Interviewer: The target is the citrate lyase acyl carrier protein from Spirochaetota: MEFIKSEAGSLESSDCLVSVEPSENFILEIVSTVDKQFHELIINDIKSTIEKFKNQHGISELPLKVKIEDRGALSFALKARVMTALSRSIKR

The starting nanobody is: EVQLVESGGGLVQAGGSLRLSCAASGFIFRIYRMTWYRQAPGKEREWVAAIYSSGSTDYADSVKGRFTISRDNSKNTVYLQMNSLKPEDTAVYYCNVLVQVEPGIRALYWGQGTQVTVSS

This is the structural model for those sequences.
């Protein structure tokens, strides 16, 4: 399966911008100006979403860098943005 | 728990000097690149300087020759020596680090910042 660069979301207040690009190894980068106490919760939400995507497509290795620039998105919105960006990253 | 605490900011006359510190904990400090950013009122955060685990350094053009980043791995601390300060250097200064919290997962952590005010 081949991947391309993609995005979902925005840098507006209460949203997040999720960027996906091809990478040799899986990398998840969380970039936020909010309090560090939310990092663990965000990480868990993103991990569960990525596992759902991998299971849906039968993927064991995800050669993608996923970058999340969070501006206070609610959990459901963050998960939706991640899934959308991942889905958009599938070539054709 | 990753923590970064900046200190050393203050009010200084143009042409003066300040030394900022960023005390780090909760990760293996010596293997990570440490970075300083600054944010002036009404502006976006601006990259200032970085120091790699190797000791190599990099600087924004606006501060080259005036600022020196350094690290002390025994104290888990990164420093920013700021000389020949200009009113344009007035900002809140932040350190950050991109830490691998799990295999393949990195999170960017920021300190709370320290205010630097350079009066003309």
């Amino acid at each position: 399966m081949e991947f391309i660069k993609s995005e979902a979301g925005s840098l507006e207040s209460s949203d997040c911008l999720v960027s996906v690009e091809p990478s040799e190894n899986f990398i998840l980068e969380i970039v936020s100006t909010v309090d560090k106490q939310f990092h663990e919760l965000i990480i868990n939400d993103i991990k569960s979403t990525i596992e759902k995507f991998k299971n849906q497509h039968g993927i064991s290795e995800l050669p993608l860098k996923v970058k999340i620039e969070d501006r206070g998105a609610l959990s459901f919105a963050l998960k939706a943005r991640v899934m959308t960006a991942l889905s958009r990253s599938i070539k054709r | 728990e990753v923590q970064l605490v900046e200190s050393g900011g203050g009010l200084v006359q143009a042409g003066g000097s300040l030394r900022l510190s960023c005390a780090a904990s909760g990760f293996i400090f010596r293997i990570y690149r440490m970075t300083w950013y600054r944010q002036a009122p009404g502006k976006e955060r601006e990259w200032v300087a970085a120091i790699y685990s190797s000791g190599s350094t990099d600087y924004a053009d606006s501060v080259k020759g005036r600022f020196t980043i350094s690290r002390d791995n025994s104290k888990n601390t990164v420093y920013l020596q700021m000389n020949s300060l200009k009113p344009e250097d007035t900002a809140v200064y932040y350190c950050n680090v991109l830490v691998q919290v799990e295999p393949g997962i990195r999170a960017l952590y920021w300190g709370q910042g320290t205010q630097v005010t350079v009066s003309s």

All structures and binding outcomes here are computed, not measured.

With residues numbered sequentially along each chain, what do L98M, G104Q and L108D do in the binder's CDR3 loop?

Designer: Together they are predicted to impair binding. In the starting design, our baseline, L98 rests against target E29, G104 makes a backbone hydrogen bond with target L28, and L108 bonds to target I30 and H39 while touching V31. The variant has no reliable pose, and no single mutation can be blamed.

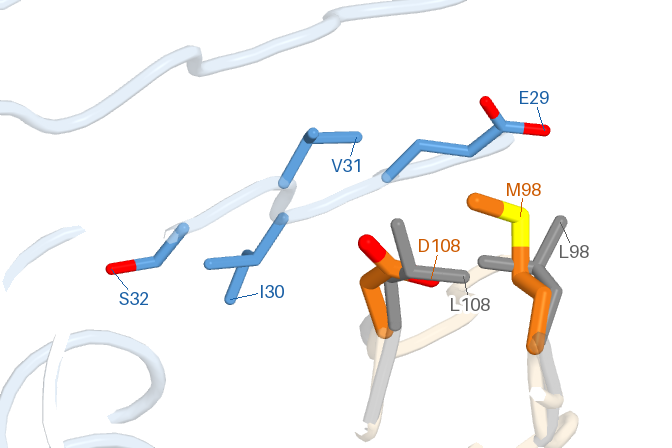
L108D and L98M are overlaid on the earlier pose near target E29, I30, V31 and S32, with old side chains gray, new ones orange and target residues blue. In every panel, a dashed line is a polar contact in that particular model; the description keeps to bonds found in a majority of the models.

Interviewer: What about R106E, also in CDR3?

Designer: Computed binding goes down. R106 pairs its backbone with target L28 and I30 and forms a salt bridge with E29. Glutamate would put two negative charges together, a plausible cause, though its placement is uncertain.

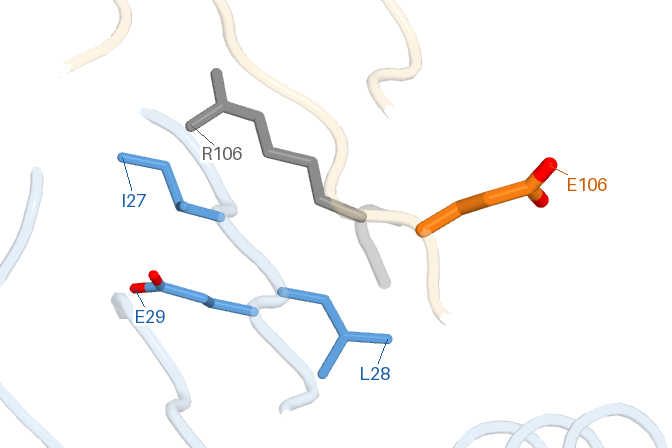
R106E is shown beside target I27, L28 and E29.

Interviewer: And L98E on its own?

Designer: It is expected to hurt. Leucine lies against target E29, so an acid here may be repelled. That is an inference, since the variant's contacts are unresolved.

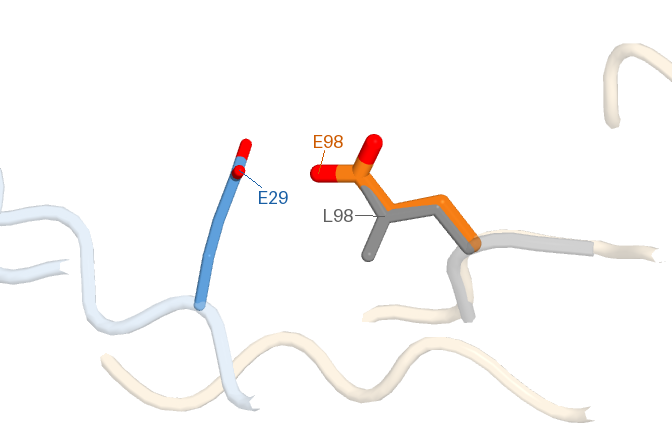
L98E is laid onto the earlier pose beside target E29.

Interviewer: How do E102D, G104P and L108I fare together in CDR3?

Designer: The modelled interface deteriorates, leaving no dependable pose. E102 forms a salt bridge with target K47, which the shorter aspartate may struggle to reach. Proline could distort the backbone where G104 meets target L28, and isoleucine's branching could disturb the fit at I30 and V31. These effects can't be separated.

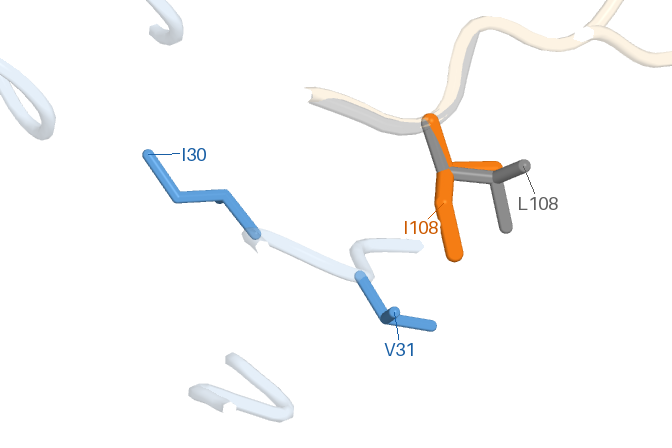
L108I is superimposed on the earlier pose near target I30 and V31.

Interviewer: What happens with I105K in the same loop?

Designer: It is predicted to impair binding. I105 nestles against target L28 and K47. Lysine can't be placed with confidence, but it would probably bring a positive charge next to both a nonpolar side chain and another lysine.

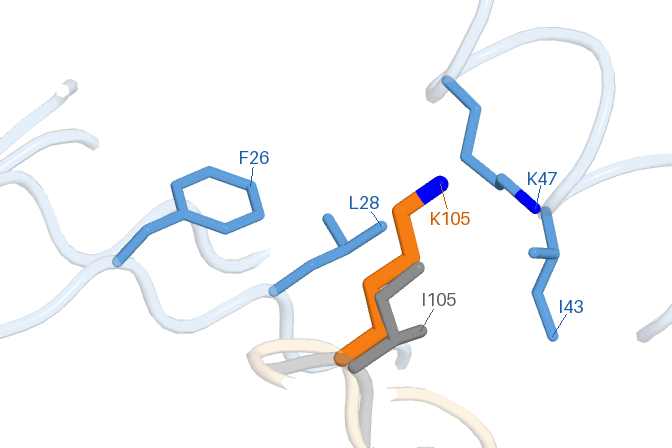
I105K is overlaid on the earlier pose among target F26, L28, I43 and K47.

Interviewer: And the CDR3 combination V101L, I105L and R106K?

Designer: Computed binding drops. V101 only grazes target I43, whereas I105 and R106 engage the target strand around L28. Each mutation keeps its chemical class, so shape or reach may matter, but there is no trustworthy pose to show where.

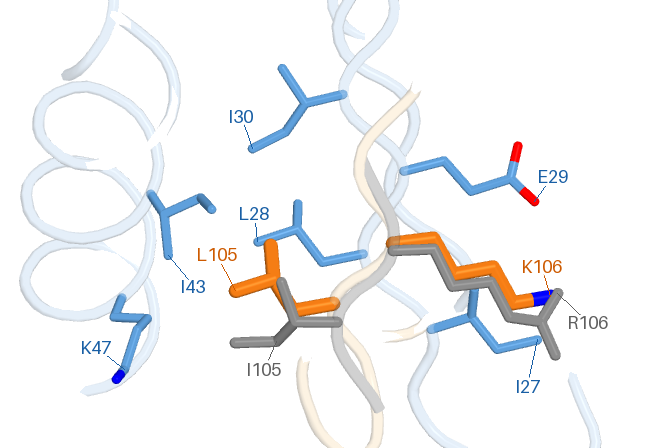
R106K and I105L are laid onto the earlier pose near target I27 to I30, I43 and K47.

Interviewer: What does R106K do alone?

Designer: It too is expected to hurt, so the starting design remains the baseline. The new contacts are uncertain, but positive charge alone seems insufficient. Arginine's longer reach and broad hydrogen-bonding tip may suit target E29 better.

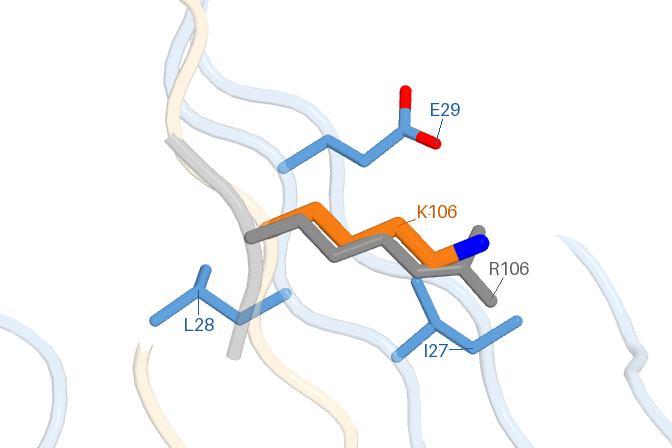
R106K is superimposed on the earlier pose beside target I27, L28 and E29.

Interviewer: What about L108P in CDR3?

Designer: Computed binding goes up sharply, and this becomes the baseline. Leucine's backbone hydrogen bonds to target I30 and H39 give way to proline sitting against I30, V31, S32 and H39. Elsewhere, binder R33 gains a salt bridge with target E29, and framework E44 and R45 meet target R71 and T33, respectively. Proline has no backbone hydrogen to donate, but its rigid ring may hold the loop in a shape that seats the whole nanobody better.

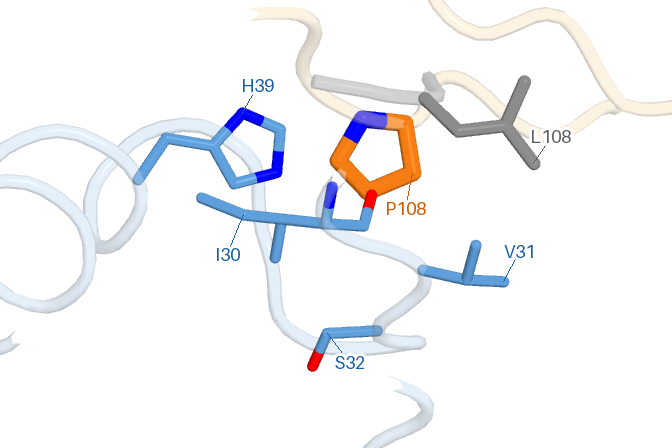
L108P is shown with target I30, V31, S32 and H39.

Interviewer: How does I28T in CDR1 fare with V99A and P103E in CDR3?

Designer: The modelled interface deteriorates badly. None of the three original residues keeps steady contact with the target, and the variant has no reliable pose, so contacts don't explain the loss.

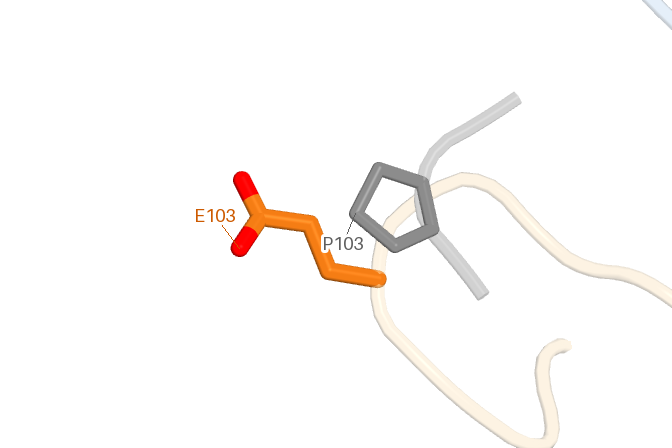
P103E is overlaid on the earlier pose, with no target residue close enough to draw.

Interviewer: And R33I, in CDR1?

Designer: It is predicted to impair binding severely. R33 bridges to target E29, although it also lies near the like-charged target K65. Isoleucine's placement is unresolved, but it can't form that bridge, and this may outweigh any relief from repulsion.

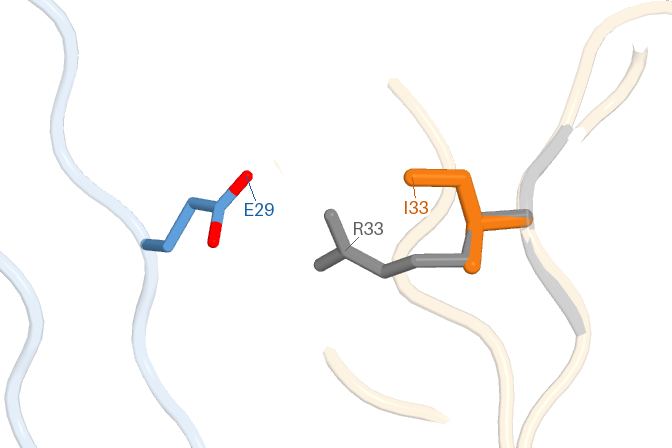
R33I is laid onto the earlier pose beside target E29.

Interviewer: What about T57I in CDR2, together with V99A and P103E?

Designer: This variant is predicted to improve binding greatly, and all three mutations join L108P in the baseline. None of these positions touches the target steadily, before or after. Binder E44 now forms a salt bridge with target R71 in place of simple contact, while binder R33 and L98 lose their contacts with target E29. The effect therefore looks indirect. V99A and P103E also appeared in the unfavorable variant with I28T, so context matters, but no mutation here earns the credit alone.

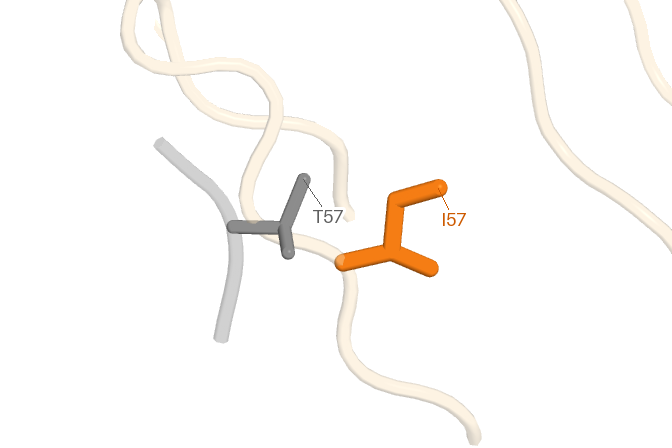
T57I is shown with no target residue near enough to draw.

Interviewer: What does Y109I do, at the end of CDR3?

Designer: Computed binding falls steeply. Tyrosine lies against K36 and H39 on a target helix. The smaller isoleucine probably can't cover them as a flat aromatic ring does, though its own contacts are uncertain.

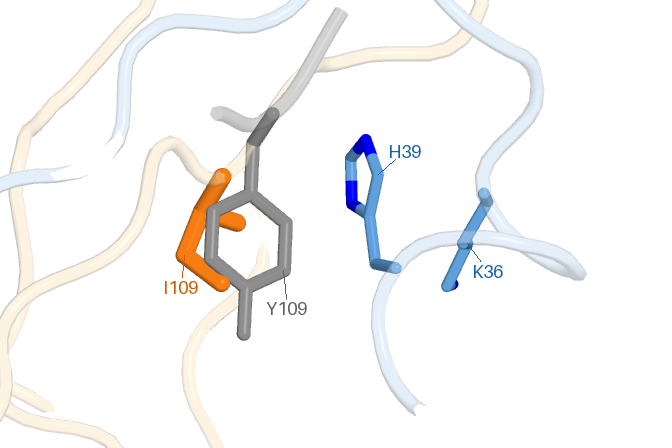
Y109I is shown beside target K36 and H39.

Interviewer: And G104Y, in the middle of that loop?

Designer: It is expected to hurt considerably. Glycine pairs its backbone with target L28, and the tyrosine variant has no convincing pose. The loop may need a bend that glycine makes easily. That fits the variants with glutamine and proline here, although both carried other mutations.

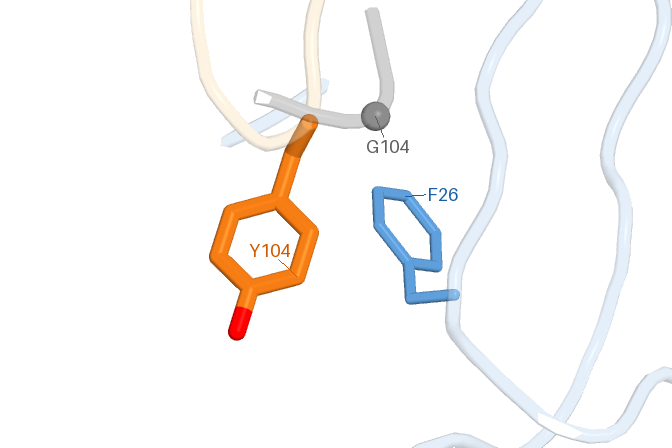
G104Y is superimposed on the earlier pose near target F26.

Interviewer: How do L98V, A107S and Y109P fare in CDR3?

Designer: The modelled interface deteriorates markedly. In the baseline, L98 touches target V31, A107 touches H39, and Y109 covers K36 and H39. The replacements can't be placed reliably. Losing the tyrosine is a reasonable suspect given Y109I, but the shorter valine or polar serine could contribute.

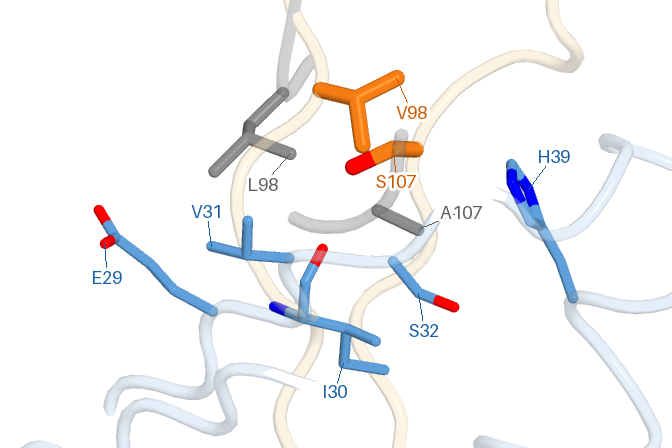
L98V and A107S are overlaid on the earlier pose near target E29 to S32 and H39.

Interviewer: What happens with P108I in the same loop?

Designer: It is predicted to impair binding heavily, so proline is kept. In this baseline, P108 sits against target I30 and S32, and its backbone accepts a hydrogen bond from target H39. The isoleucine variant has no dependable pose. Since leucine and isoleucine are both nonpolar yet fare worse, proline's advantage probably comes from its compact ring and constrained backbone.

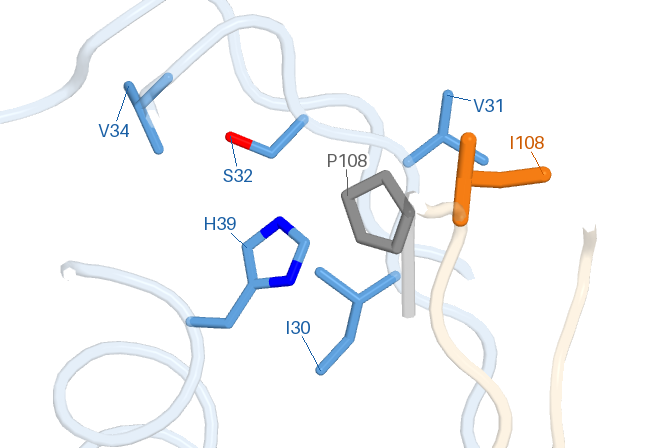
P108I is shown with target I30, V31, S32, V34 and H39.

Interviewer: What about its neighbor, A107L?

Designer: Computed binding goes down, so alanine stays. Where alanine touches only target H39, leucine also reaches I30 and I43, and binder W110 gains contact with target S32. Those additions don't explain the decline. Perhaps the extra bulk strains the loop's fit between the target's strand and helix.

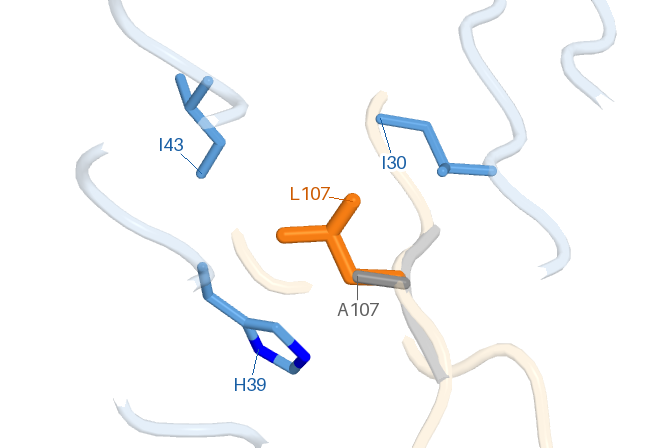
A107L is shown beside target I30, H39 and I43.

Interviewer: Which design comes out best overall?

Designer: The one carrying T57I, V99A, P103E and L108P. Its interface is modelled with confidence, and its predicted binding is far better than the starting design's. Its sequence is: EVQLVESGGGLVQAGGSLRLSCAASGFIFRIYRMTWYRQAPGKEREWVAAIYSSGSIDYADSVKGRFTISRDNSKNTVYLQMNSLKPEDTAVYYCNVLAQVEEGIRAPYWGQGTQVTVSS

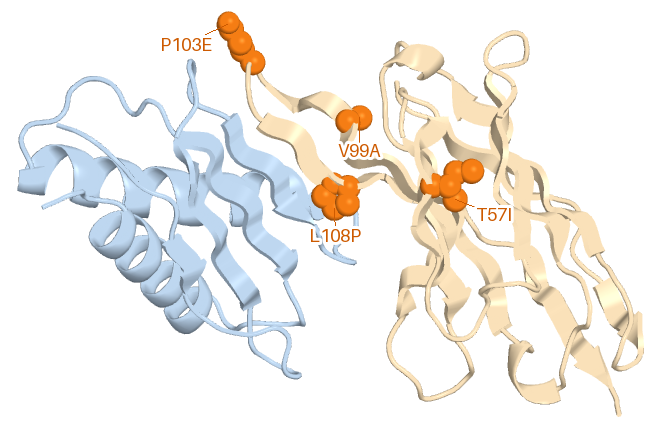
The final complex is shown with the target pale blue, the binder pale orange and the side chains that differ from the start as orange spheres.

Interviewer: What does this target want from a binder?

Designer: The predictions favor a CDR3 that pairs its backbone with the target strand from L28 to I30. That calls for glycine at binder position 104, nonpolar isoleucine at 105 against target L28 and I43, and arginine at 106 to bridge to target E29. Beside target H39, they favor a small alanine at 107, a rigid proline at 108 and an aromatic tyrosine at 109, which also covers target K36.

Around that core, binder E102 and E44 pair with target K47 and R71, respectively, binder L98 rests on target V31, and framework R45 and W110 meet the target loop around T33. Residues without steady contacts can matter too, as the combination of T57I, V99A and P103E suggests.

The predictions argue against placing an acid near target E29, putting lysine at binder positions 105 or 106, adding bulk at 104 or 107, and replacing binder R33, P108 or Y109 with isoleucine. They seem to reward a loop of suitable shape more than one that simply touches more of the target.